User: Which surface of dynein light chain from Perkinsus does this 84-residue minibinder cover?

Target: MAAKDIPTDLKKQMQRSLVKHTDMVGDSGGEVVDLIVGAIDKHSTPDGVNMEAAARLIKDSLDKQYGITWHCVLGKGFSFDISAQNGSLMYCYYQGDIAILVFKC

Starting binder: GPPLEITAKDKNGKVEEITEDEFRQVLRERGYPEKLIDRLLQLAREGVELVLALGPPPEKYAKSKYAKYTMLRVKRKPSAAERQ

The two are predicted to dock like this:
Amino acid sequence: MAAKDIPTDLKKQMQRSLVKHTDMVGDSGGEVVDLIVGAIDKHSTPDGVNMEAAARLIKDSLDKQYGITWHCVLGKGFSFDISAQNGSLMYCYYQGDIAILVFKC
Amino acid sequence: GPPLEITAKDKNGKVEEITEDEFRQVLRERGYPEKLIDRLLQLAREGVELVLALGPPPEKYAKSKYAKYTMLRVKRKPSAAERQ
């Protein structure tokens, strides 16, 4: 593909469904989104996403970067009523397909 | 409601099937609220396959037989019609 990438407004639209809810402040929310997307991308093939490997990588990466103990729930097409906690929760979607809930106990 | 297939993977990668009561206890020992546990099971009965990457339980449960689990998977068992 040439040097001209997807227009900024379209990129924002494609990314809007990624974060449904978070109580994280500052730059950490964006860092966690990048971590989640990167982990799922790493475990994606044309045949689909290795959900266990992606979930494990997300959880392990969050533990390393933000301290233990994180949990990660992956599934297709789910929603929650989510109560915010002390800046340690994110609920997002990957490309409108996979729902991700991460939180620190 | 439809029966669920629930598996737990331990630290060594060994996978075993567990019951719904055991699934609840694994998560309860890790501090999941009962409402969240109920919602996860409801999603599975509705056909959502869930994968949960777990941290260890707090110290008071460190010797629990469930402390070894690092991953849960839960899904609805297909009906006979769905298998055909």

Reply: It covers the edge of a beta sheet, the helix beside it and a neighbouring hydrophobic patch. Binder strand 3 pairs with that edge, with Val51 and Ala53 making backbone hydrogen bonds to target Leu74 and Cys72. The target helix presents Glu52, Arg56 and Lys59, while the patch includes Val73, Phe80 and Phe103, next to His71. All structures here are computed, and outcomes reflect predicted interface scores rather than measured affinities.

User: With the starting binder as the current lead, what does M71Y do?

Reply: Predicted binding is weaker. On binder strand 4, tyrosine rests against target Glu52 as methionine does, but binder Arg73 loses its salt bridge to that glutamate. The ring may disturb the neighbouring charge pair.

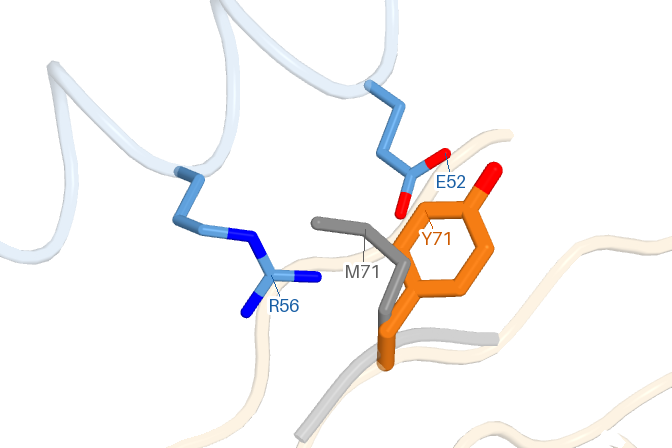
M71Y near target Glu52 and Arg56, with the old side chain gray, the new one orange and target residues blue. Throughout, dashed lines are the polar contacts of just the one model drawn; the description keeps to bonds found in a majority of the models.

User: What about G55Y, in the loop after strand 3?

Reply: It is predicted to be very damaging. Binder Gly55 only grazes target Lys59, Thr69 and His71, and with tyrosine there the binder cannot be placed reliably. There may be too little room for a ring.

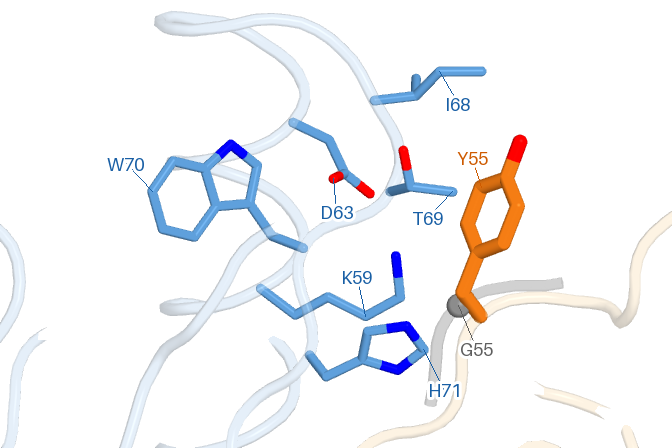
G55Y with target Lys59, Thr69 and His71.

User: And K14E together with G55Y?

Reply: This variant is also far inferior by the score. Binder Lys14, on strand 2, has no consistent contact with the target, and the complex is again uncertain. Reversing that charge does not rescue the tyrosine.

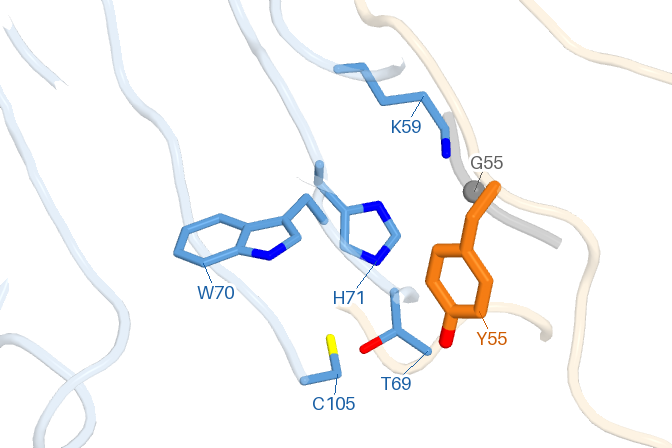
G55Y in the double variant, with target Lys59, Trp70 and His71.

User: How do R39E and T70V fare together?

Reply: They are predicted to be tolerated, with no gain, so neither is kept. On binder helix 2, Glu39 trades arginine's faint contact with target Phe80 for a hydrogen bond to target Ser83. On strand 4, Val70 retains threonine's backbone hydrogen bond to target Arg56.

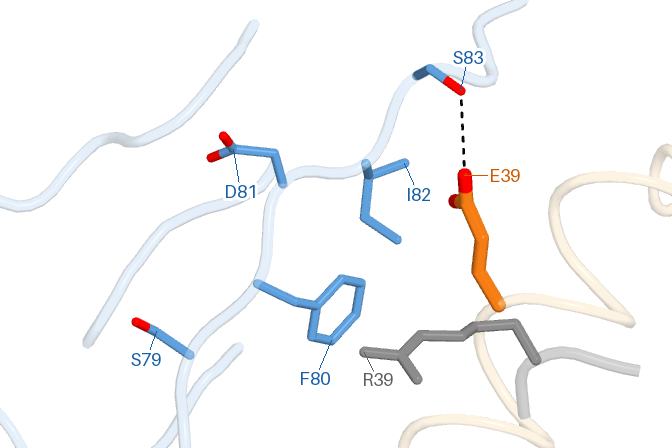
R39E beside target Phe80 and Ser83.

User: What happens with T70D?

Reply: It is expected to enhance affinity, and it enters the current lead. In place of the backbone hydrogen bond, binder Asp70 lies against target Arg56 and forms a salt bridge with it. Pairing opposite charges probably outweighs the loss of binder Ala53's contact with the same arginine.

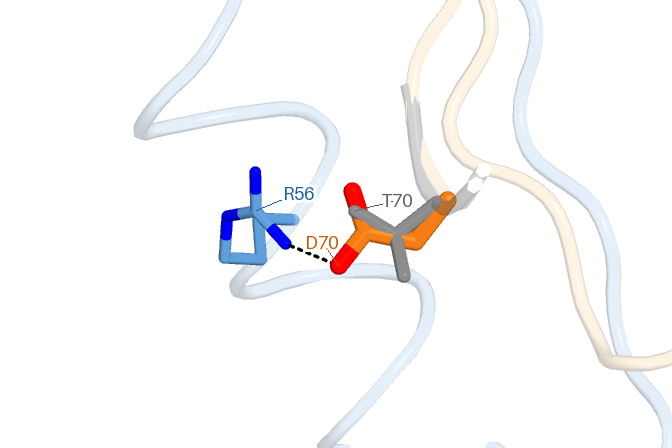
T70D beside target Arg56.

User: What about L54V with G55L?

Reply: The modelled interaction gets much weaker. In the current lead, binder Leu54 leans on target His71, and Gly55 hydrogen-bonds to it through the backbone. The variant has no dependable placement. Crowding at position 55 is plausible, but the two mutations cannot be separated.

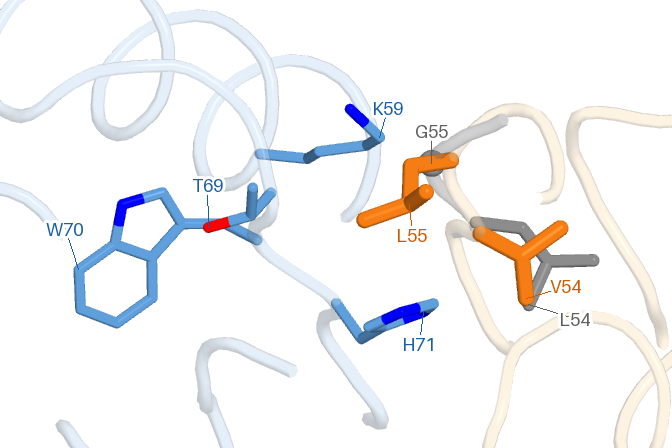
L54V and G55L with target Lys59, Thr69 and His71.

User: And L54P alone?

Reply: Predicted binding is far weaker. Proline only skims target His71 and Lys59, and binder Arg30, on helix 1, also loses its contact with His71. Proline lacks an amide hydrogen and restricts the backbone, so it may distort the end of strand 3.

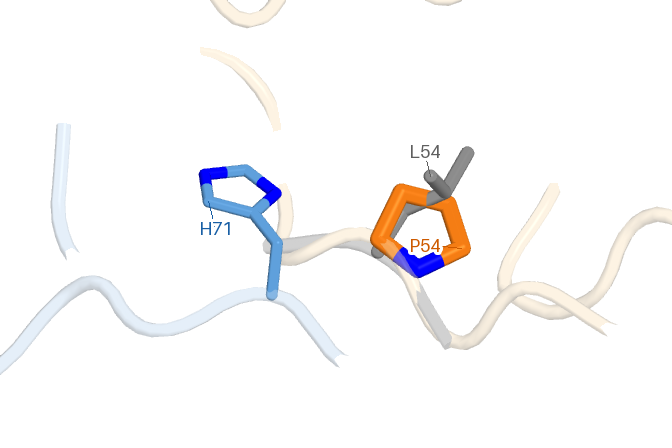
L54P beside target His71.

User: How does G55F compare with the current lead?

Reply: It is far inferior by the score. Phenylalanine contacts target Lys59, Asp63, Ile68, Thr69 and His71, but glycine's backbone hydrogen bond to His71 is gone. Fitting the ring may push the loop out of position, at a cost the added contacts do not repay.

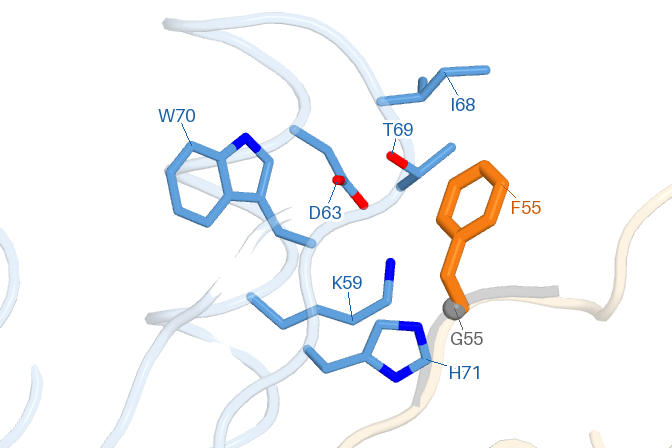
G55F among target Lys59, Asp63, Ile68, Thr69 and His71.

User: What does K9L do on strand 1?

Reply: Predicted binding is about unchanged, and the current lead stands. Binder Lys9 forms a salt bridge with target Glu52, whereas leucine merely brushes target Arg56. That bridge seems dispensable, perhaps because binder Arg73 also pairs with Glu52.

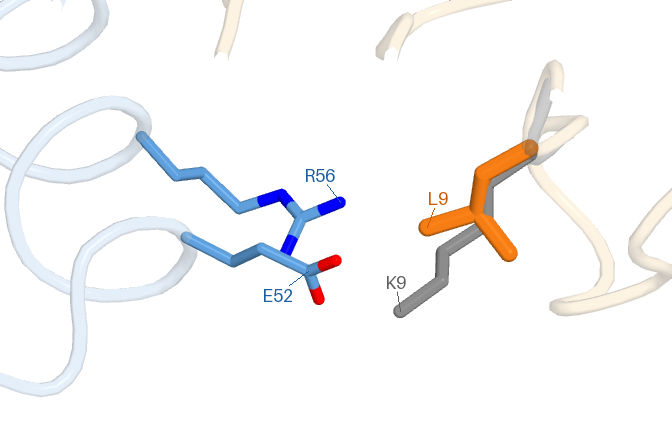
K9L with target Glu52 and Arg56.

User: And L54I?

Reply: This mutation is predicted to be advantageous, and it joins T70D in the current lead. Isoleucine sits against target His71 as leucine does, while binder Arg39 loses its packing with target Phe80, so the contacts do not explain the gain. The preference of beta-branched residues for strands may contribute.

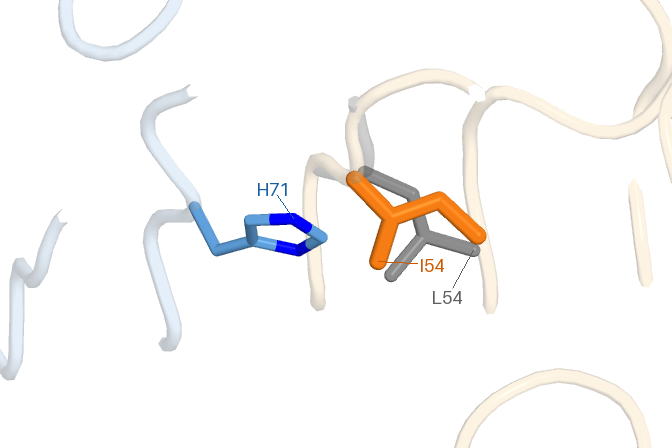
L54I beside target His71.

User: What about L52K, on the same strand?

Reply: It is expected to reduce affinity sharply. Binder Leu52 covers target Val73, and with lysine no trustworthy arrangement emerges. Burying a charge against this hydrophobic surface is probably costly.

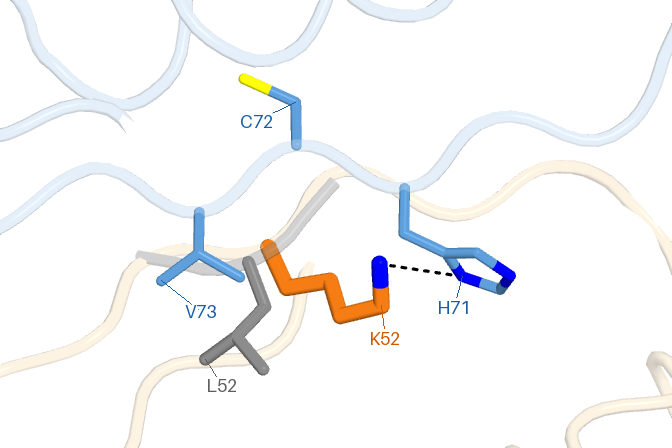
L52K with target His71, Cys72 and Val73.

User: Does D70E change anything?

Reply: It is about level by the score, so Asp70 stays. Glutamate keeps the salt bridge to target Arg56, and binder Leu36 and Arg39 gain contact with target Phe80 to no clear benefit. The negative charge appears to matter more than side-chain length.

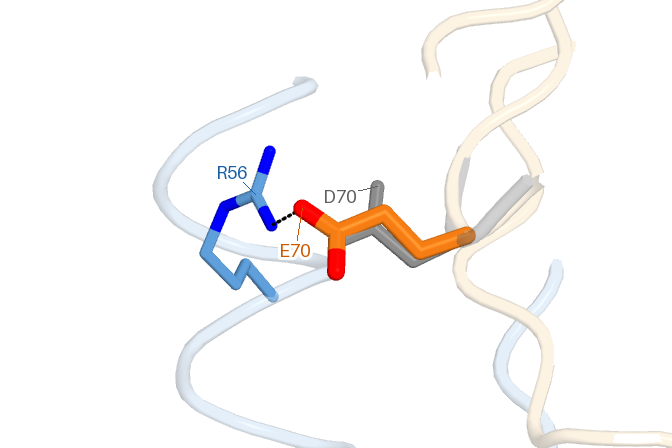
D70E beside target Arg56.

User: How does A53F fare?

Reply: It is predicted to be severely damaging. Binder Ala53 tucks against target Ala55 and Lys59 while its backbone pairs with Cys72. With phenylalanine the binding mode is unresolved, suggesting that a ring cannot fit beside the helix while the strands stay paired.

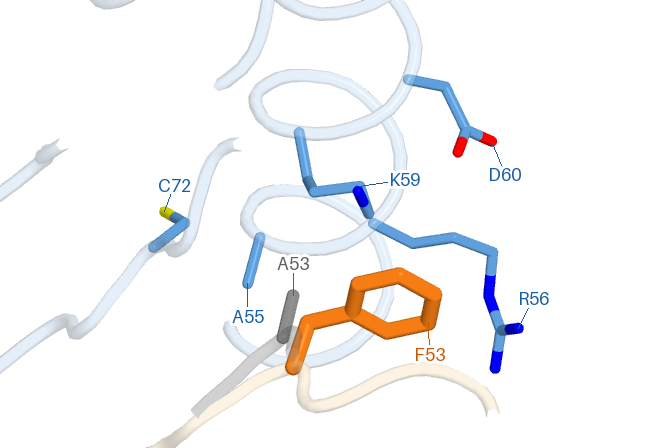
A53F with target Ala55, Lys59 and Cys72.

User: What about G55D with D70R?

Reply: Predicted binding is much weaker. Where glycine makes only light contact, binder Asp55 forms salt bridges with target Arg56 and Lys59, but it also approaches the like-charged Asp63. Binder Arg70 replaces the salt bridge to Arg56 with a backbone hydrogen bond. Binder Val48 and Ala53 gain contacts, while Tyr32 and Ile54 lose interactions with target His71. Either mutation, or both, could be responsible.

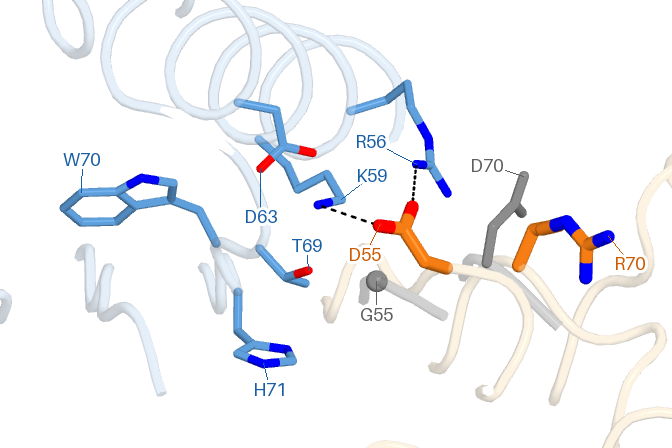
G55D and D70R with target Arg56, Lys59 and Asp63.

User: And R39S?

Reply: It is predicted to be tolerated, but it is not carried forward. Binder Arg39 lightly touches target Asp81 and Ile82 in the current lead, whereas serine settles against Phe80. This position seems to contribute little.

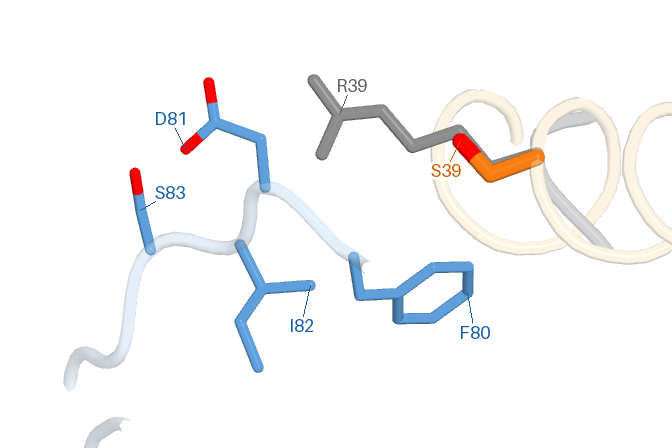
R39S with target Phe80, Asp81 and Ile82.

User: What do M71A and R73Y do together?

Reply: The modelled interaction gets weaker. Binder Met71 lies across target Glu52 and Arg56, and alanine gives up nearly all of that contact. Binder Tyr73 touches and hydrogen-bonds to Glu52 but cannot supply arginine's salt bridge. Either loss could matter, and new contacts from binder Ala53 and Asp70 to Arg56 do not compensate.

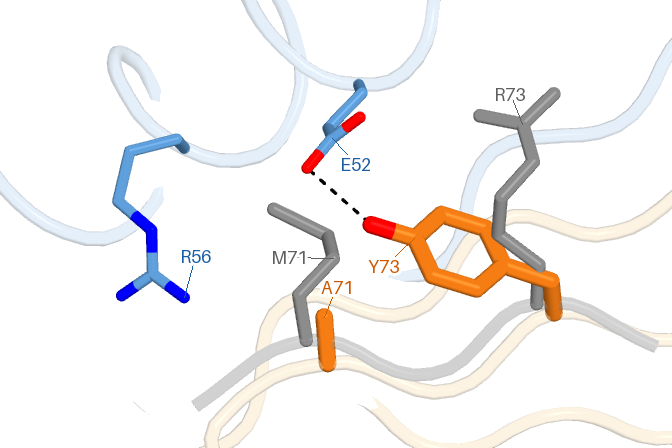
M71A and R73Y with target Glu52 and Arg56.

User: How about Y32W with G55S?

Reply: The pair is superior by the score and enters the current lead. In the loop after binder helix 1, Trp32 keeps tyrosine's hydrogen bond to target His71 and its packing with His71 and Phe103, and reaches Val73 in place of Cys105. Binder Ser55 turns glycine's glancing contacts into packing against target Thr69 and hydrogen bonds to Lys59 and the Trp70 backbone, while its own backbone bonds to His71. Binder Leu36 and Leu40 gain contact with target Leu101 and Val73, respectively, though Ile54 leaves His71. A broader ring and a small polar side chain both plausibly fit, but neither is tested alone.

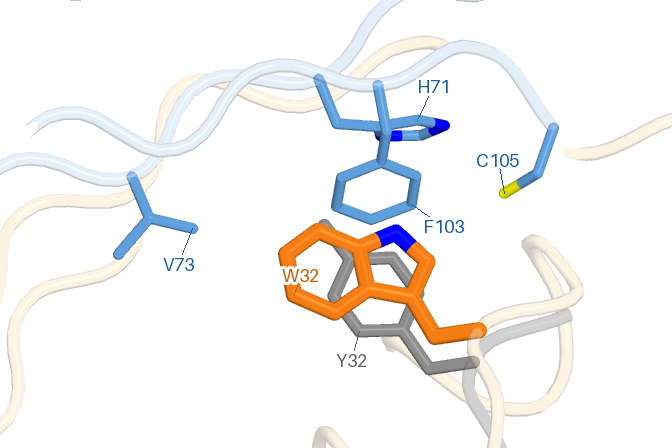
Y32W with target His71, Val73, Phe103 and Cys105.

User: Which design comes out best overall?

Reply: The one carrying Y32W, L54I, G55S and T70D. Its predicted binding is far stronger than the starting binder's, and its interface is modelled with confidence.

Final binder: GPPLEITAKDKNGKVEEITEDEFRQVLRERGWPEKLIDRLLQLAREGVELVLAISPPPEKYAKSKYAKYDMLRVKRKPSAAERQ

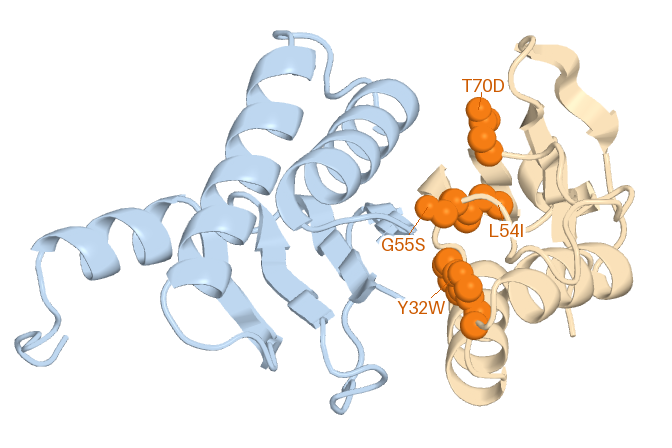
The final complex, with the target pale blue, the binder pale orange and the side chains that differ from the start as orange spheres.

User: So what does this target want from a binder?

Reply: The predictions favor a strand paired with target Cys72 and Leu74 through binder Ala53 and Val51. Along it, they prefer a hydrophobic residue at 52, a small one at 53 and isoleucine at 54. Lysine at 52, phenylalanine at 53 and proline at 54 are each predicted to be very damaging.

Facing the target helix, they favor an acidic residue at binder position 70 for target Arg56, and binder Met71 and Arg73 for target Glu52. Both variants that lose the Arg73 salt bridge have weaker predicted binding, whereas binder positions 9 and 39 accept the changes tried.

Over the hydrophobic patch, the best model places the leucines of binder helix 2 and Trp32, which is favored in combination with Ser55. The predictions argue for keeping binder position 55 small and probably uncharged, and especially for avoiding an aromatic ring there.